Interviewer: The target is a YbaB/EbfC family DNA-binding protein from Actinomycetes: MSGPGTSLAASLLARVRKQRDLMQSLAEHTAAVSVRVTSRDQSVSAEVDAHGALSGLWLGSSAARLGADVLAKLIVDTAQEAARHAMERHAFLFKEFNARMAELEKTPLTCWDGSTFVPGEDPDAEKDAREVAGSPEDPAK

The starting binder is a nanobody: QVQLVETGGGLVQPGGSLRLSCTASGFTIGGPTTTWYRQAPGKQRELVAVIDSEYDLTNYTDSVRGRFTISRDNTKNMVYLQMNSLKPEDTAVYYCNVFLGDSWGQGTQVTVSS

How does it sit?

Designer: Numbering each chain sequentially, CDR3 residue F99 lies against target S25, L26, H29 and L93, with L100 alongside. Binder D52 and D102 form salt bridges to target R89 and R100, and framework Y37 hydrogen-bonds to target E28. All structures and binding effects here come from computation, not measurement.

Interviewer: What does the substitution L100I do?

Designer: L100 contacts target L22, E96 and F97, and its backbone hydrogen-bonds to S25. Predicted affinity falls sharply, and no reliable pose emerges. Isoleucine branches nearer the backbone, so shape probably matters as well as hydrophobicity.

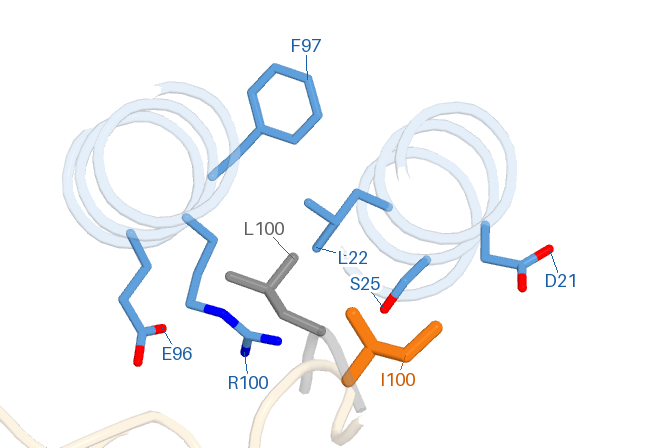
L100I near target L22, E96 and F97, with the old side chain gray, the new one orange and target residues blue. Only one of the repeated predictions is pictured each time, with dashes for its possible hydrogen bonds; some don't hold up in repeat predictions, and the text doesn't count them.

Interviewer: Back on the starting design, what about I29S, T33A and E54Y?

Designer: I29 has no stable contact, T33 grazes target H29 and R89, and E54 grazes F92. Predicted affinity rises, making this the best design so far. In a shifted pose, Y54 hydrogen-bonds to target E88 and rests against R89, while binder Y55 gains target V35 and H85. These contacts may explain the rise, but no substitution is isolated.

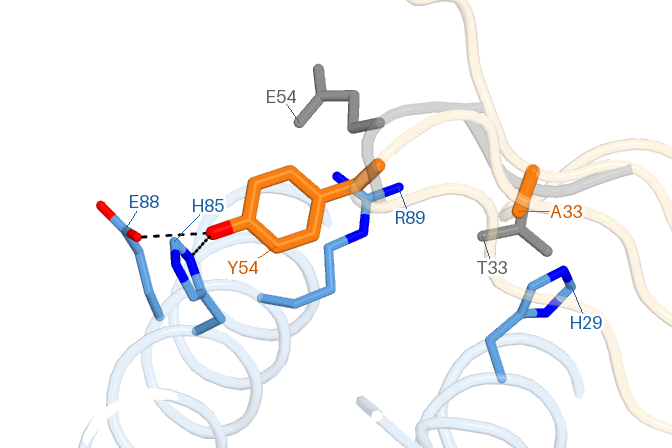
E54Y and T33A near target H29, E88 and R89, with the old binder overlaid on the new pose.

Interviewer: And adding V50L, F99Y and G101D?

Designer: V50 touches target A32, F99 occupies its site by L26 and L93, and G101 has no steady partner. Predicted affinity decreases. Y99 adds a hydrogen bond to the target's L93 backbone, but binder L47 and L57 lose target E28 and V33, perhaps outweighing it.

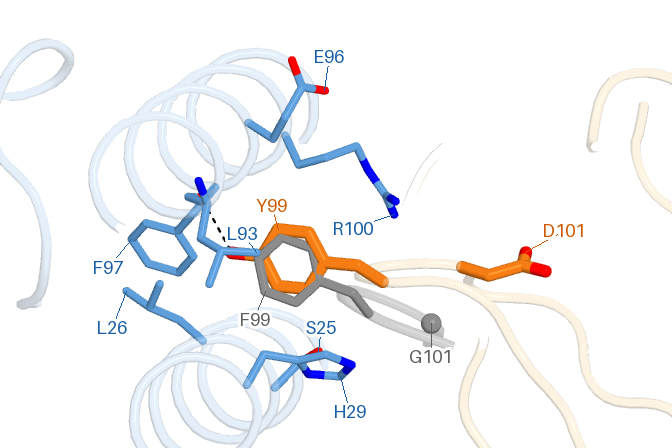
F99Y and G101D near target L26, L93 and R100.

Interviewer: What about G30S?

Designer: G30 makes no lasting target contact. Predicted affinity is essentially unchanged, probably because serine makes none either, so glycine stays.

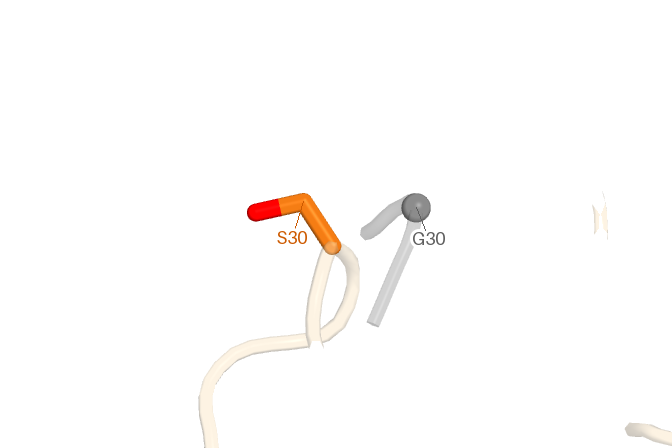
G30S, with no target residue close enough to draw.

Interviewer: The next step combines Y54F, Y55R and F99I.

Designer: Y54 engages target E88 and R89, Y55 meets V35, V37 and H85, and F99 fills its site. Predicted affinity falls steeply. Without a dependable pose, the loss of two aromatic rings is only a possible cause.

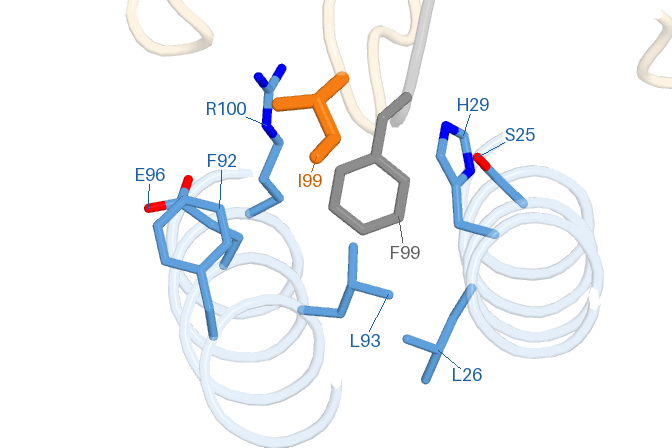
F99I near target L26, H29 and L93.

Interviewer: How do V50Y and D102L fare?

Designer: V50 rests on target A32, and D102 pairs with R100. There is a large decrease in predicted affinity. Y50 reaches target A32 and V33, and L102 reaches D21 and L22, but the binder shifts. Losing the salt bridge and the framework's hold on target E28 probably costs more.

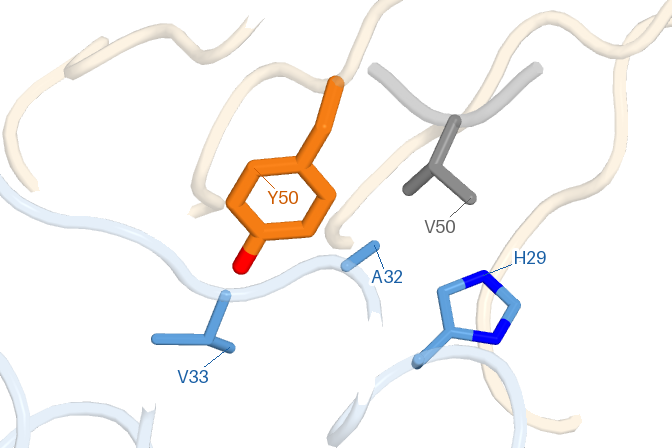
V50Y near target H29, A32 and V33.

Interviewer: And L57T with F99I?

Designer: L57 lies against target V33 and S34, and F99 against the L26 and L93 patch. Predicted affinity falls heavily, with no trustworthy pose. F99I is again a suspect, though it never appears alone.

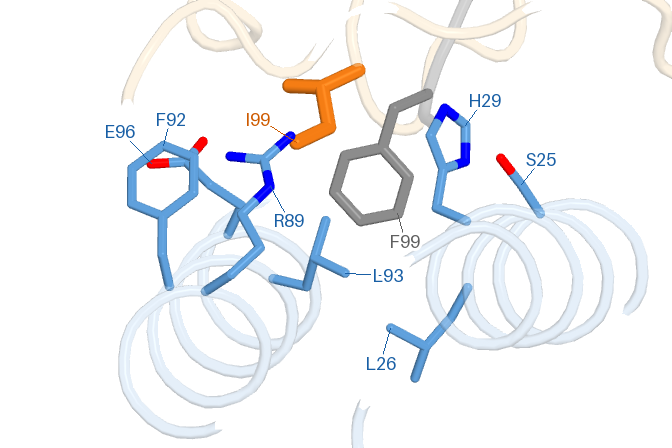
F99I near target S25, H29 and L93.

Interviewer: What about G30S with L57S?

Designer: G30 still lacks a partner, and L57 covers target V33 and S34. Predicted affinity increases greatly, giving a new best design so far. S57 hydrogen-bonds to the target backbone at A32 and S34, while S30 brushes R100. Binder T34 and S53 gain hydrogen bonds to target H29 and R89, although T35 and Y54 lose theirs. Since G30S alone is neutral, L57S probably drives the gain, its small hydroxyl-bearing side chain suiting exposed backbone.

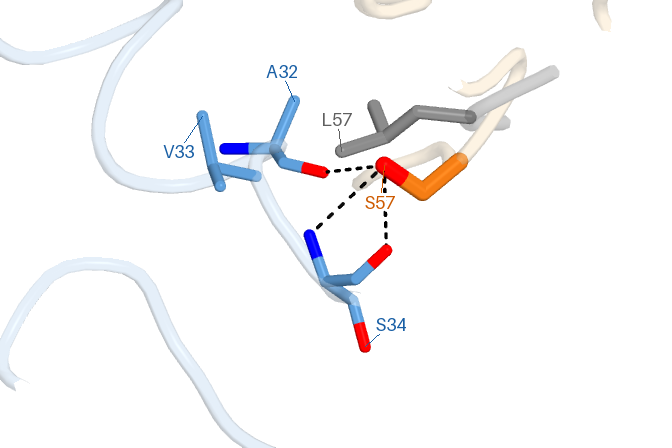
L57S near target A32, V33 and S34.

Interviewer: From that design, what does Y55D do?

Designer: Y55 now leans on target V35 and R89. Predicted affinity falls. Aspartate finds no steady partner despite the nearby arginine, and binder S57 loses target S34. The ring's broad surface seems more useful than a negative charge.

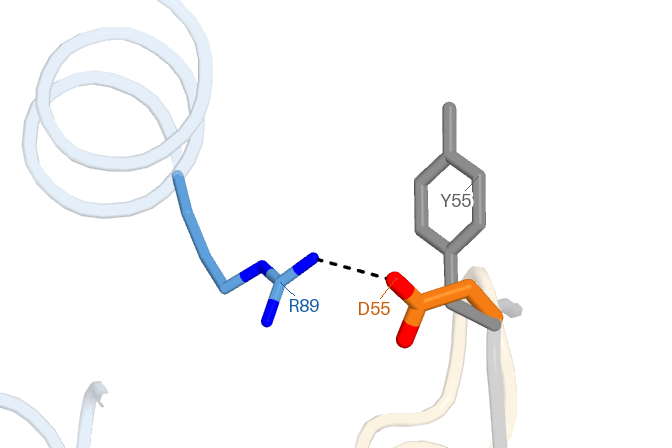
Y55D near target R89, with the old binder overlaid on the new pose.

Interviewer: And Y54Q with F99R?

Designer: Y54 contacts target R89, and F99 sits by L26 and L93. Predicted affinity decreases sharply, and the pose is uncertain. Placing a charge among leucines is plausibly costly, though Y54Q may contribute.

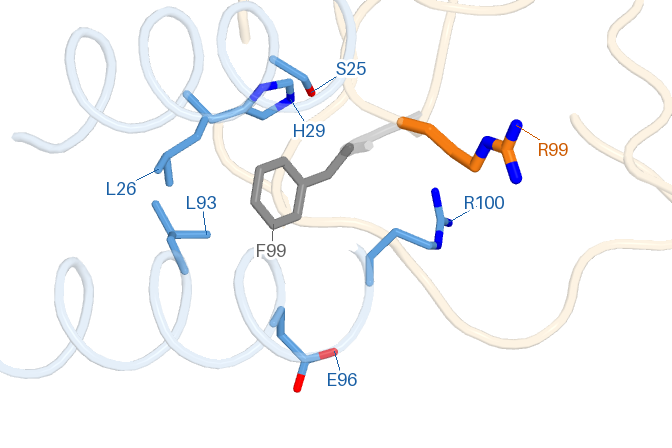
F99R near target L26, H29 and L93, with the variant overlaid on the earlier pose.

Interviewer: What follows from T35N, S57Y and N59G?

Designer: T35 skims target H29, S57 bonds to the A32 and S34 backbone, and N59 to that of A31. Predicted affinity falls a long way. N35 bonds to target H29 and Y57 keeps the S34 bond, but G59 has no stable contact, and the shifted binder loses Y37's bond to target E28. Those lost anchors may be responsible.

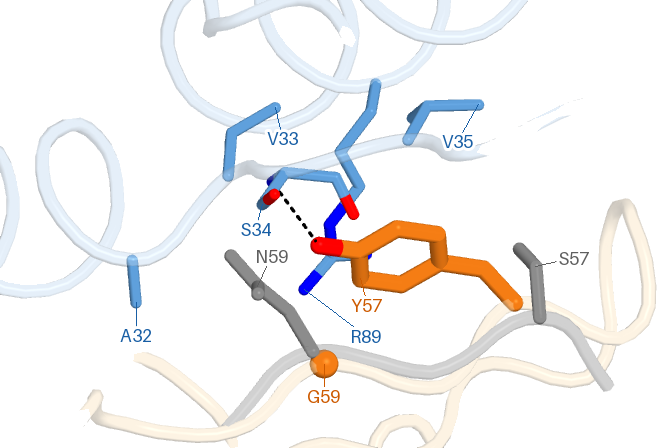
S57Y and N59G near target A32, S34 and R89, with the old binder overlaid on the new pose.

Interviewer: How about Y55N and F99T?

Designer: Y55 covers target V35 and R89, and F99 the patch around L26 and L93. The decrease in predicted affinity is large. No clear pose remains to interpret, but small polar groups presumably cannot replace the rings' packing.

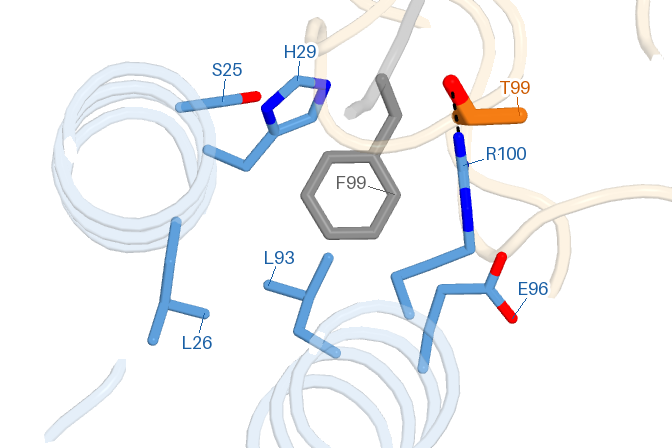
F99T near target L26, H29 and L93.

Interviewer: And V50H with D102W?

Designer: V50 now nestles against target E28, H29 and A32, while D102 only brushes K18 and R100. Predicted affinity falls steeply. W102 lies on target K18 and L22, but H50 keeps only A32, and the shifted pose breaks the hydrogen bonds of binder T34 and Y37. Added bulk may displace the binder.

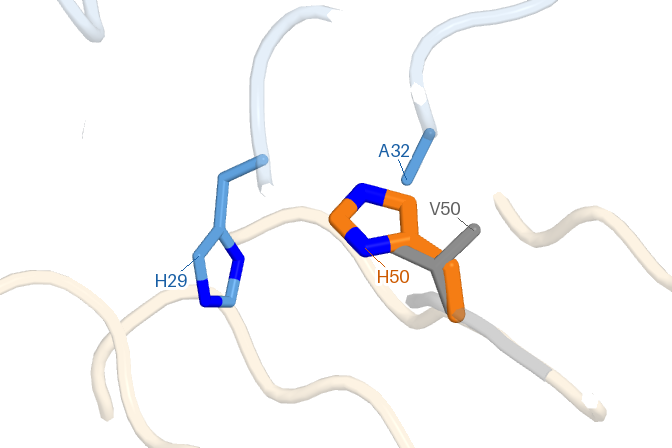
V50H near target H29 and A32, with the old binder overlaid on the new pose.

Interviewer: The next step pairs S53Y with Y55G.

Designer: S53 hydrogen-bonds to target R89, and Y55 touches V35 and R89. Predicted affinity decreases. Y53 reaches target F92 and L93, and binder D56 pairs with R89, but this apparently cannot offset losing Y55's packing and several hydrogen bonds.

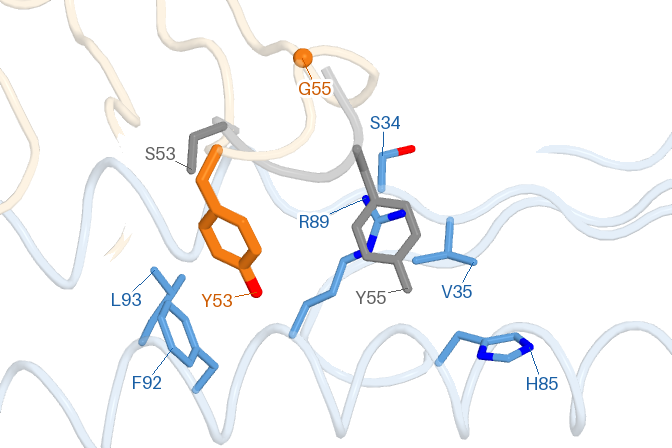
S53Y and Y55G near target V35, R89, F92 and L93.

Interviewer: What about S30G, T34M and Y55R?

Designer: S30 grazes target R100, T34 hydrogen-bonds to H29, and Y55 rests on V35 and R89. Here predicted affinity falls. R55 keeps target V35 and bonds to the R36 backbone, but leaves R89, and M34 hardly reaches H29. Either loss could matter.

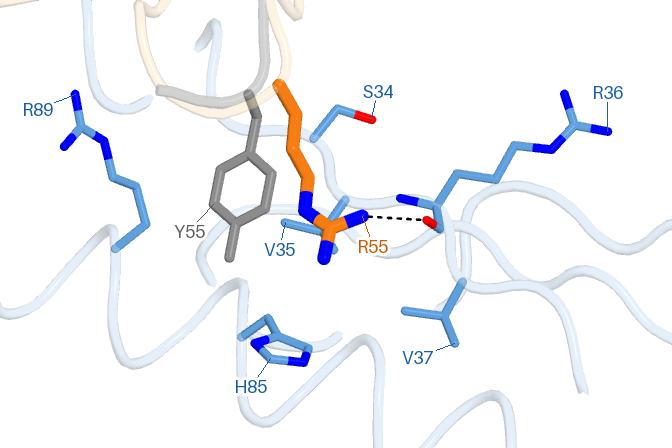
Y55R near target V35, R36 and R89.

Interviewer: And V98S?

Designer: V98 only skims target S25. Predicted affinity rises, and the substitution is kept. Serine just brushes target S25 and H29, so the contacts do not explain the gain.

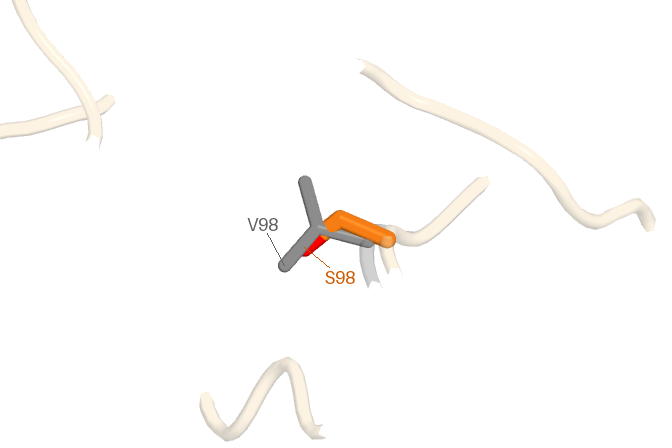
V98S, with no target residue close enough to draw.

Interviewer: Which design is best overall?

Designer: The one carrying I29S, G30S, T33A, E54Y, L57S and V98S, with predicted affinity far above the start: QVQLVETGGGLVQPGGSLRLSCTASGFTSSGPATTWYRQAPGKQRELVAVIDSYYDSTNYTDSVRGRFTISRDNTKNMVYLQMNSLKPEDTAVYYCNSFLGDSWGQGTQVTVSS

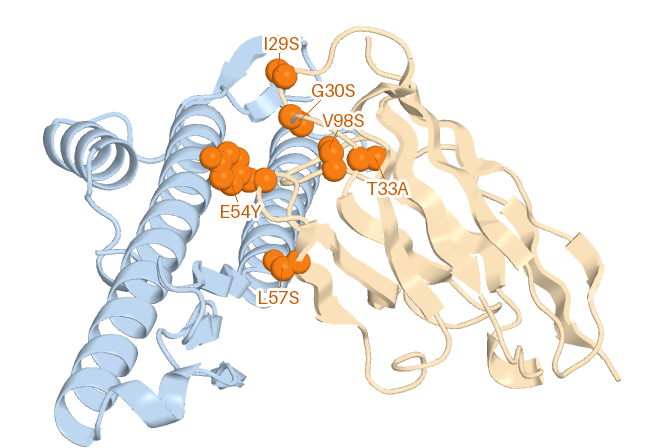
The final complex, with the target pale blue, the binder pale orange and side chains that differ from the start as orange spheres.

Interviewer: What does this target want from a binder?

Designer: The predictions favor phenylalanine at binder 99 and leucine at 100, against the target's helical patch of L22, L26, L93 and F97. They favor tyrosines at 54 and 55 around target R89, which binder D52 and S53 hold through a salt bridge and a hydrogen bond. Small hydroxyl side chains suit binder 57 and 34, facing the target backbone and H29, while compact V50 and framework Y37 meet target E28.

They disfavor isoleucine at 100 and aspartate at 55. Replacing F99 or enlarging V50 also looks unwise, though that evidence comes only from combined substitutions. Avoid new contacts that come at the price of the framework's hold on target E28.